Designing an antibody Fv against the ATP synthase epsilon chain

Let's start with a histidine. It sits on a helix, at the edge of a target patch otherwise made of strands and loops, and it is the only helical residue the antibody has to deal with. Around it lie greasy strand residues, a proline-containing loop and several acidic side chains. The target is the ATP synthase epsilon chain from Candidatus Pelagibacterales, part of the machine that makes ATP. The binder is an antibody Fv, a heavy and a light variable domain.

Every structure and every outcome here is computed, not measured, so whether any of these designs really binds is unknown.

Target sequence: MEDNFKLEIISPEKIIFSDDCTMVTLPSYEGDMSLLKHHISIITFLRPGIIKIQKNNGNFEEFLVQDGTVEYFNDSLVVLSSSVINIKNVLKEFLDNLNKDTQNRLMDKDISDHDRYTLNHKLEVIKEIRV
Starting design: VH: EVQLVQSGPELKKPGASVKVSCKASGYLFAYFPINWVRQAPGQGLEWMGWIRARYSSLTYADDFKGRFVFSLDTSVSTAYLQISSLKAEDTAVYYCERFGLLGNWGQGTLVTVSS VL: DIQVTQSPSSLSASVGDRVTITCITSTDISISLNWYQQKPGKVPKLLISGASVLQPGVPSRFSGSGSGTDFTLTISSLQPEDVATYYCLQIYNLTFTFGQGTKVEIK

A model of the two together, with the target as the first chain:
Amino acid sequence: MEDNFKLEIISPEKIIFSDDCTMVTLPSYEGDMSLLKHHISIITFLRPGIIKIQKNNGNFEEFLVQDGTVEYFNDSLVVLSSSVINIKNVLKEFLDNLNKDTQNRLMDKDISDHDRYTLNHKLEVIKEIRV
Amino acid sequence: EVQLVQSGPELKKPGASVKVSCKASGYLFAYFPINWVRQAPGQGLEWMGWIRARYSSLTYADDFKGRFVFSLDTSVSTAYLQISSLKAEDTAVYYCERFGLLGNWGQGTLVTVSS
Amino acid sequence: DIQVTQSPSSLSASVGDRVTITCITSTDISISLNWYQQKPGKVPKLLISGASVLQPGVPSRFSGSGSGTDFTLTISSLQPEDVATYYCLQIYNLTFTFGQGTKVEIK
């Protein structure tokens, strides 16, 4: 299939994902963003959420991210993230800890309106994950 | 932990060349861009460009196209900035920075160009 | 290239004051702007990525806002250790541009 582009998801320690894809949906701070081949070049940032991948072979994969920098150039998509996990590998204990940490951060009375919005969105994402 | 350690200060004459090194550790060096940033004495930060081994990523800011050359040696996780035909106005601190996550900076390398 | 106008070039404020620094870009860059802090004699440090994402270890009195062409860094209650020069960096595409910097001092 010639409508594909390369996706790599990279952490500082290892390559998390590397494959050809037909569409990738990213949790951007301006809302979910879907990329296909020939998308314009961009550098942007991920909010907490799910990366949804339609692979070239027709299979799907999903990754939970907490952060990331996204680069799309010349039909190559690169996601640099320090916190990324394949959804199939997410444990209930991990989600419970993530939820607890997020709730604790929301208790800071000096938290900005933007940070409160981002943390509440993160709670919504955690709530939607089935383990 | 991520570290960027730069080579020591250089004193050069006009017309000479200098090569600044930036040795990285603690992460997958080839996959993250390295920014080069200049700061002349008493001045602000100037973005010079970036380089990454993976994806053949290399960009120079317009004012740095020519005498300034970025290179990498992935076998020793080191980025290089070479400046040829040095001029007095090249006197500055030169920083490397890992771009993409957390913004780790080298300590800076002072290059002084003086007759 | 995308132009970045940072203001003010310097400011002086008292401990506890709210401080606001602005960067305006010549074109819409979405949220693709970082903020850096450089204390006297020190290397720069990333404070905020993507206009609004506070980096780990950065005090909560720092916040960033804006998208498109108008961006703001706010220090809600200035502290003595916040004496520094602050820079924005637009990172929208293949080339980046620093603002000229804002020197923040205590009265």

Binder residues carry the prefix H: or L:; residues without a prefix belong to the target. Numbering is sequential along each chain, not an antibody scheme. Each step tests its mutations on the best design so far.

Our histidine is H114, and in the starting model L:S52 hydrogen-bonds to it. H:R52 forms a salt bridge with E71, and H:Y55 hydrogen-bonds to E8.

Step one combines H:Y27W, H:L28I, H:L101I and L:S52R. In CDR-H1, H:Y27 rests on P12, while H:L28 shares a backbone-to-backbone hydrogen bond with P12 and covers P12, E13 and K14. In CDR-H3, H:L101 lies against P12, L80, S81 and S82. In CDR-L2, L:S52 contacts H114. The set ranks much worse, so the start remains the best design so far. H:W27 keeps P12 and L:R52 still lies against H114, but H:I28 loses its hydrogen bond and H:I101 shifts to T69. H:F32 also leaves P12, so a looser hold on that loop is a likely reason.

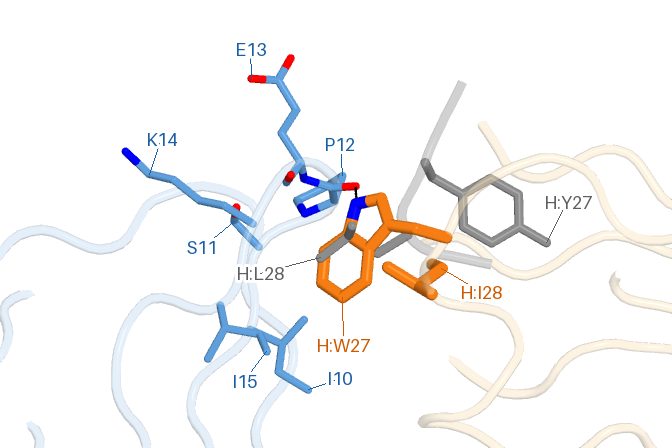
Close-up of H:L28I and H:Y27W near I10, P12 and K14, with old side chains gray, new ones orange and target residues blue. Only one of the repeated predictions is pictured each time, with dashes for its possible hydrogen bonds; the text goes by what most predictions agree on, which may be fewer bonds.

Step two brings H:Y55G, H:L101P, L:S30D and L:Q55L. H:Y55, in CDR-H2, hydrogen-bonds to E8 and sits against V78. H:L101 covers P12, L80, S81 and S82. L:S30, in CDR-L1, hydrogen-bonds to E30, and L:Q55 has no lasting target contact. The predicted effect is strongly negative, and nothing is carried forward. The model settles on no reliable pose, so there are no new contacts to read. Glycine at H:55 removes an entire aromatic side chain, which may be part of the trouble.

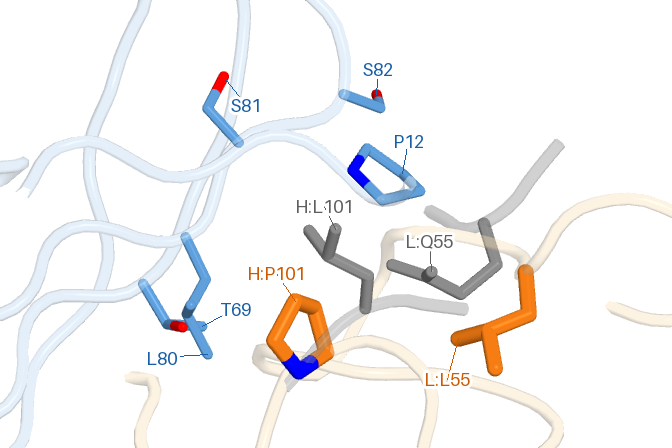
Close-up of H:L101P and L:Q55L with target residues P12, T69, L80, S81 and S82.

Step three tests H:L28M, H:Y31D, L:Y92F and L:N93A. H:L28 has its backbone bond to P12, and H:Y31, also in CDR-H1, lies on I10 and I15. In CDR-L3, L:Y92 pairs backbone to backbone with I43, while L:N93 only grazes S41 and I43. Together these mutations are expected to reduce affinity greatly, so the start stays in place. The binder moves to a different pose, where L:F92 meets the target's F94 and the other three have no lasting contact. An aspartate suits two isoleucines poorly, so H:Y31D may contribute.

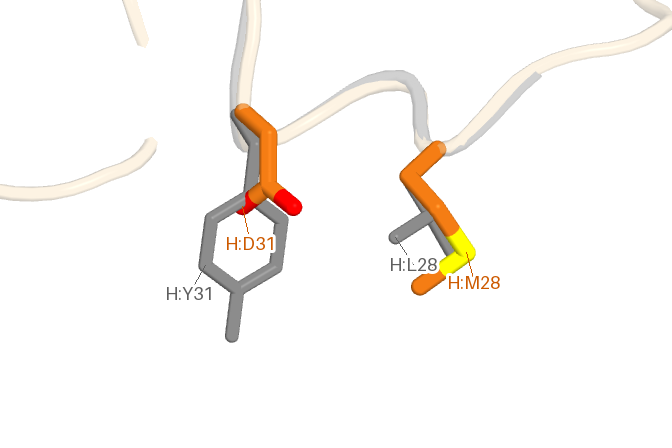
Close-up of H:L28M and H:Y31D, the old binder laid onto the new pose, with no target residue close enough to be drawn.

Step four pairs H:W50Y with L:I31E. H:W50, in CDR-H2, makes light contact with E71. L:I31, in CDR-L1, sits against Y29 and E30. This pair ranks worse, and the best design so far is unchanged. H:Y50 touches E71 as lightly as before. L:E31 still reaches Y29 but brings a negative charge close to E30, also negative, and that repulsion is the likelier culprit.

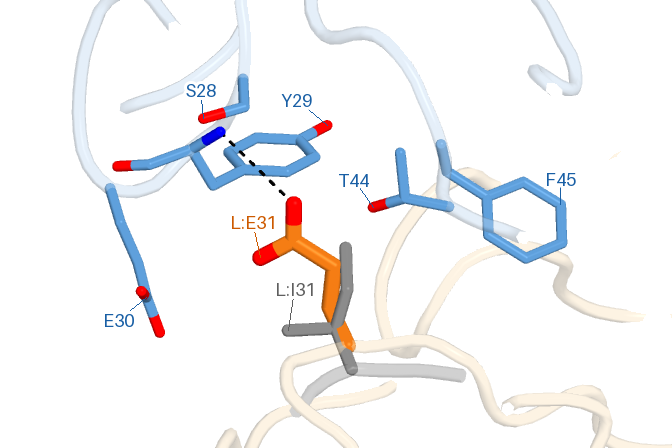
Close-up of L:I31E beside target residues Y29, E30 and F45.

Step five joins H:L28P and H:R52L. The leucine offers its backbone hydrogen bond and its cover over P12, E13 and K14; the arginine offers a salt bridge with E71. The pair is predicted to bind much worse, and we keep the start. Again the model gives no trustworthy pose. Leucine has no charge to offer E71, which probably hurts, though the proline could matter just as much.

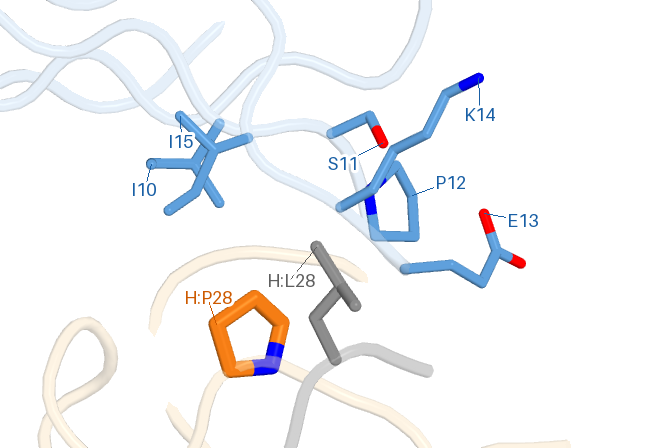
Close-up of H:L28P near target residues I10, P12, E13 and K14.

Step six takes H:F99I with L:S52E. H:F99, in CDR-H3, lightly touches T69 and L80, and L:S52 holds H114 through a hydrogen bond. The change is predicted to diminish binding sharply, so neither mutation is kept. With no dependable pose, the contacts can't tell us which mutation is responsible or why.

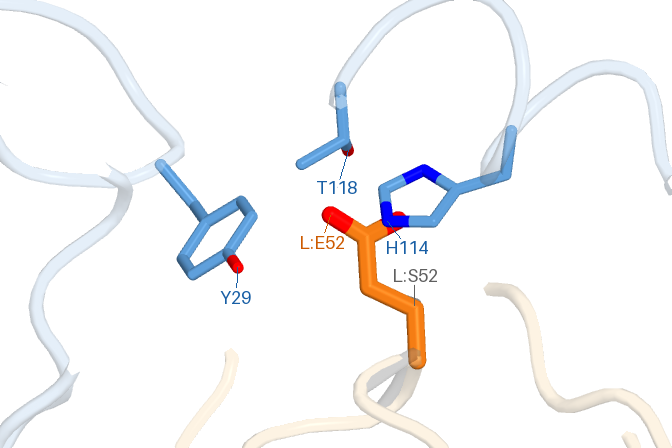
Close-up of L:S52E, laid onto the earlier design's pose, with target residues Y29, H114 and T118.

Step seven carries H:L28G and L:N93T. H:L28 is the residue with both the backbone bond to P12 and the side-chain cover over P12, E13 and K14. L:N93 only brushes S41 and I43. This pair ranks better, and both mutations are carried forward in a new best design so far. H:G28 keeps the backbone hydrogen bond while giving up the side-chain contacts. L:T93 adds a light touch on F73, H:Y31 reaches K14 and H:R54 reaches I15; H:F32 leaves I10 and L:S30 loses its bond to E30. Perhaps the bulk at H:28 is dispensable as long as the backbone bond survives.

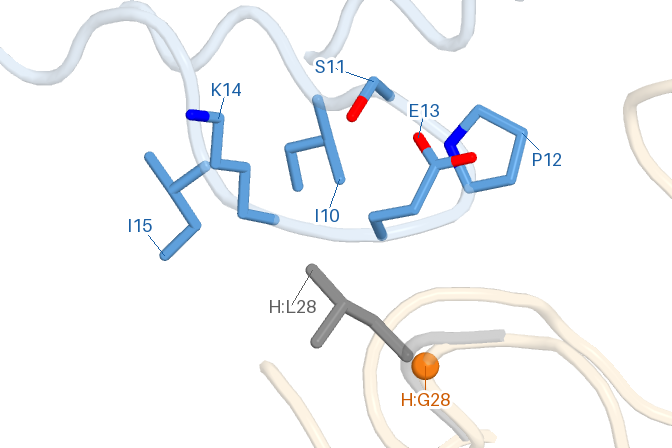
Close-up of H:L28G with target residues P12, E13, K14 and I15.

Step eight builds on that design with H:F32L, L:V53W, L:T93M and L:L94F. H:F32 lies against S11, P12 and L80. L:V53, in CDR-L2, covers Y29; L:T93 lightly touches S41, I43 and F73; and L:L94 sits on F73. The predicted effect is strongly negative, and the best design so far holds. No reliable pose emerges. Three light-chain side chains grow at once, so crowding is a reasonable guess.

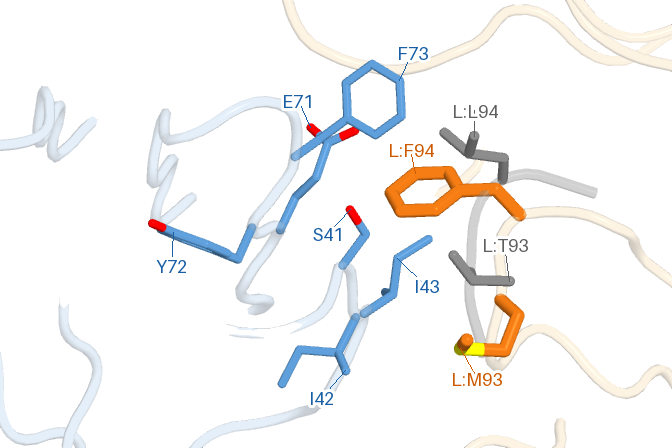
Close-up of L:L94F and L:T93M with target residues S41, I43, E71 and F73.

Step nine offers H:Y27F, L:G50S, L:S52D and L:L94F. H:Y27 now only skims P12, L:G50 skims F45, L:S52 hydrogen-bonds to H114, and L:L94 rests on F73. The combination is expected to reduce affinity, so nothing changes hands. Yet L:F94 spreads over S41, I42, I43, E71, Y72 and F73, L:S50 now sits on F45, and L:D52 holds H114 through its own backbone. L:I31 does lose E30, and L:S49 loses F45, but the contacts as a whole don't explain the drop.

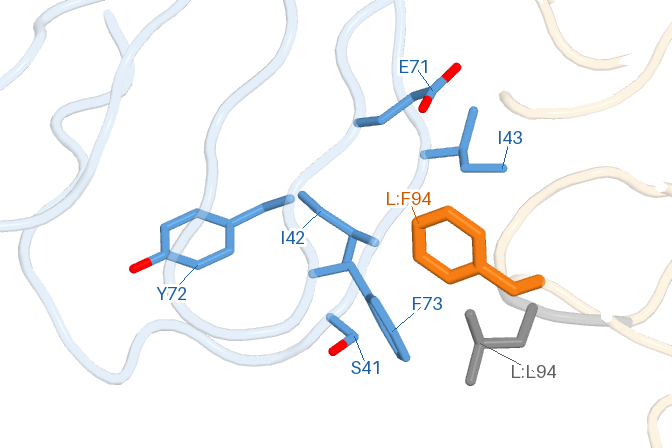
Close-up of L:L94F with target residues S41, I42, I43, E71, Y72 and F73.

Step ten combines H:R52K, L:I31E, L:V53S and L:I91T. H:R52 has its salt bridge with E71; L:I31 covers Y29 and E30; L:V53 covers Y29; and L:I91, in CDR-L3, sits on F45. The set ranks much worse, and we return to the best design so far. There is no firm pose to inspect. Lysine keeps the positive charge at H:52, so lost charge there can't be the explanation. A glutamate beside E30 is a more plausible one.

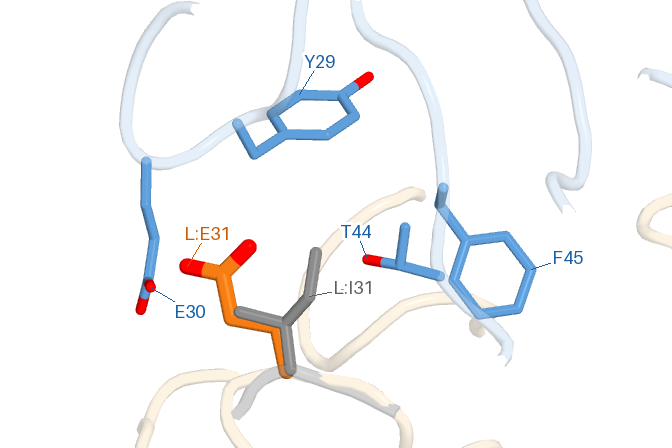
Close-up of L:I31E, laid onto the earlier design's pose, with target residues Y29, E30, T44 and F45.

Step eleven pairs H:P33A and H:R52G. H:P33, in CDR-H1, lightly touches E71 and L80, and H:R52 bridges to E71. The pair is predicted to bind far worse, so both are dropped. Neither new residue makes lasting contact. Nearby, H:R54 loses its salt bridge with E8 and its contact with I15, and H:Y55 no longer rests on E8. Leaving E71 without its charged partner probably costs binding.

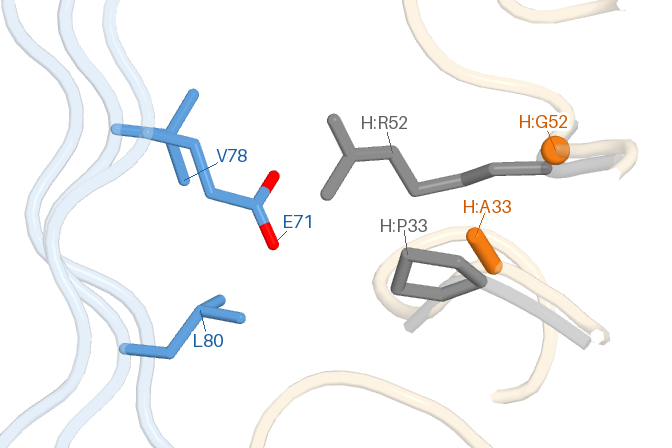
Close-up of H:R52G and H:P33A with target residues E71, V78 and L80.

Step twelve tries L:V53R with L:T93F. The valine sits on Y29, and the threonine lightly touches S41, I43 and F73. Together they are predicted to diminish binding greatly, leaving the best design so far untouched. That is instructive, because L:R53 gains a salt bridge with D67, L:F93 rests on S41, and L:S30 regains its hydrogen bond to E30. L:R53 does give up Y29, but these contacts don't account for so large a loss.

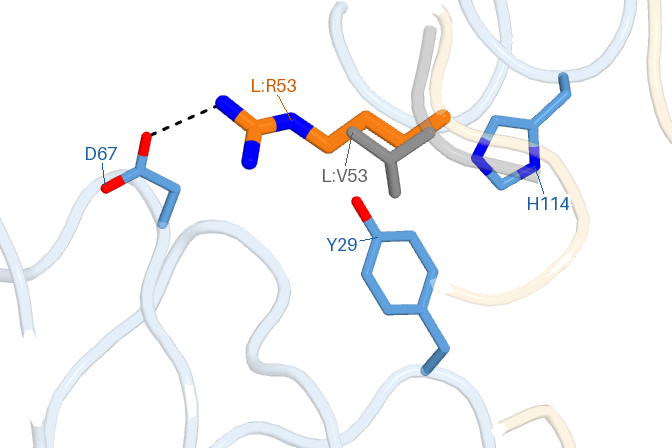
Close-up of L:V53R with target residues Y29, D67 and H114.

Step thirteen makes four mutations: H:F32T, H:L101K, L:S52A and L:I91Q. H:F32 covers S11, P12 and L80; H:L101 covers P12, L80, S81 and S82; L:S52 bonds to H114; and L:I91 sits on F45. Affinity is expected to fall steeply, and none of the four is kept. The pose changes: H:K101 grazes D96, L:Q91 grazes E93 and N97, and the other two touch nothing for long. Three greasy side chains become polar or charged here, which may be what unseats the binder.

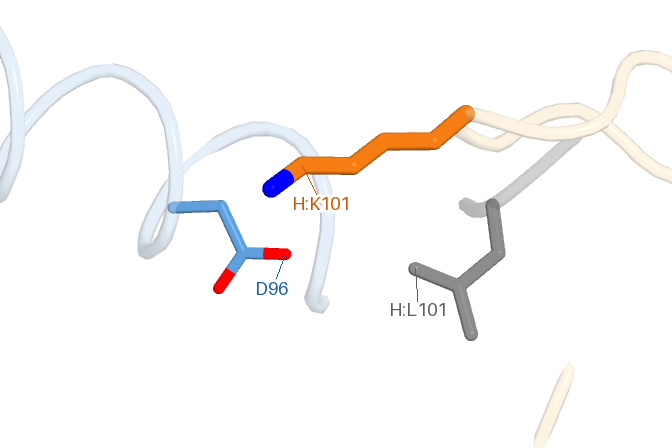
Close-up of H:L101K, the old binder laid onto the new pose, with target residue D96.

Step fourteen sets L:S32D, L:G50Y, L:T93D and L:L94V together. The side chain of L:S32, in CDR-L1, hydrogen-bonds to the backbone of I43. L:G50 skims F45, L:T93 lightly meets S41, I43 and F73, and L:L94 rests on F73. This set ranks far worse, and the best design so far stands. No pose is reliable. Two aspartates put negative charge beside mostly uncharged neighbors, which is a possible cause.

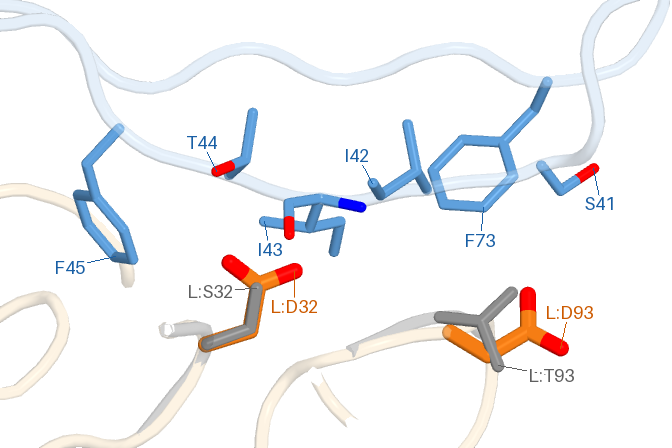
Close-up of L:T93D and L:S32D, laid onto the earlier design's pose, with target residues S41, I43, F45 and F73.

Step fifteen joins H:R54E and L:F96L. H:R54, in CDR-H2, forms a salt bridge with E8 and rests on I15; L:F96, in CDR-L3, sits on I43. The predicted effect is heavily negative, so we keep what we have. The model finds no convincing pose. Reversing the charge opposite E8 would turn attraction into repulsion, though the lost ring at L:96 can't be excluded.

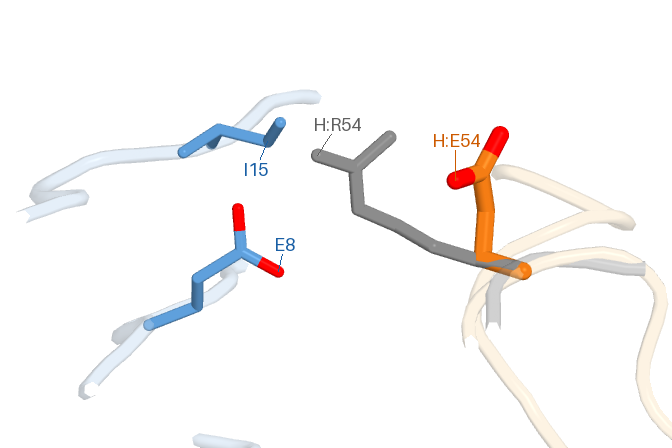
Close-up of H:R54E with target residues E8 and I15.

Step sixteen brings L:S30G, L:S49Y, L:I91L and L:Y92R. L:S30 only grazes E30. L:S49, a framework residue, and L:I91 both sit on F45. L:Y92 rests on I42 and pairs backbone to backbone with I43. The set is predicted to boost binding, and all four mutations enter the best design so far. L:R92 keeps both of its old contacts and adds a salt bridge with E30, a sensible match of opposite charges. L:Y49 and L:L91 still cover F45, and L:G30 still grazes E30. In CDR-H3, H:L101 turns from P12 and S81 toward F45 and D67, H:F99 gains T69, and H:G100 loses its backbone bond to T69. We can't say which mutation matters most.

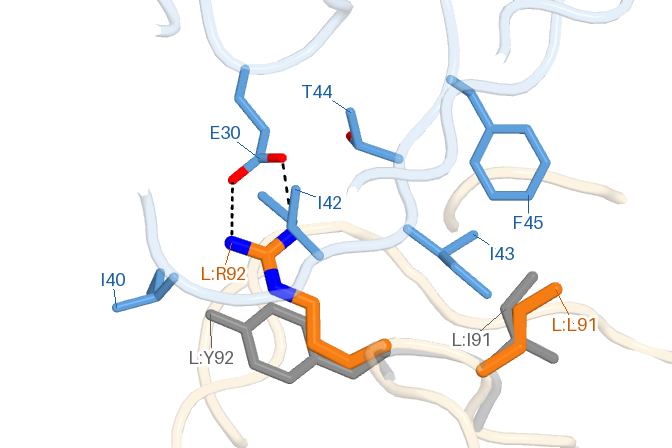
Close-up of L:Y92R and L:I91L with target residues E30, I42, I43 and F45.

That was the last step, and its design is the best overall. It carries H:L28G, L:N93T, L:S30G, L:S49Y, L:I91L and L:Y92R, and it ranks far better than the start, with a confidently modelled interface.

Final design: VH: EVQLVQSGPELKKPGASVKVSCKASGYGFAYFPINWVRQAPGQGLEWMGWIRARYSSLTYADDFKGRFVFSLDTSVSTAYLQISSLKAEDTAVYYCERFGLLGNWGQGTLVTVSS VL: DIQVTQSPSSLSASVGDRVTITCITSTDIGISLNWYQQKPGKVPKLLIYGASVLQPGVPSRFSGSGSGTDFTLTISSLQPEDVATYYCLQLRTLTFTFGQGTKVEIK

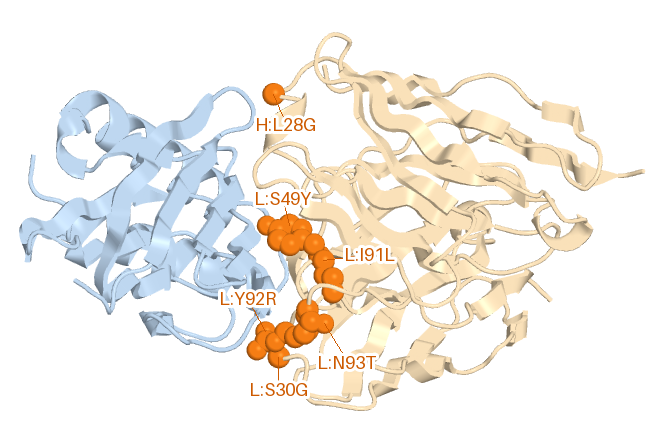
The whole final complex, target pale blue and binder pale orange, with side chains that differ from the start shown as orange spheres.

So what does this target want from a binder? Most mutations came in groups, so these are leanings in the predictions, not proofs.

First, positive charge facing its acids. The predictions favor arginine at H:52 for E71, at H:54 for E8 and at L:92 for E30. At H:52, leucine, glycine and even lysine all appear in losing sets. Avoid acids near these spots: L:I31E loses both times it is tried.

Second, aromatic rings on the heavy chain. H:Y31 serves I10, K14 and I15; H:F32 serves S11, P12 and L80; H:Y55 serves E8 and V78. Every replacement tried at these positions sits in a losing set.

Third, a light chain that is greasy where it meets F45, I43, F73 and Y29. Leucine at L:91 and tyrosine at L:49 suit F45, while polar residues at L:91 fare badly in company. Phenylalanine at L:96, leucine at L:94 and valine at L:53 are best left alone.

Fourth, small residues in a few places. Glycine at H:28 keeps the backbone bond to P12, whereas isoleucine, methionine and proline there all sit in losing sets. Serine at L:32 reaches the backbone of I43. And serine at L:52 holds H114, the histidine we began with: arginine, glutamate, aspartate and alanine have each been tried there, always alongside other mutations, and no set containing them ranks better.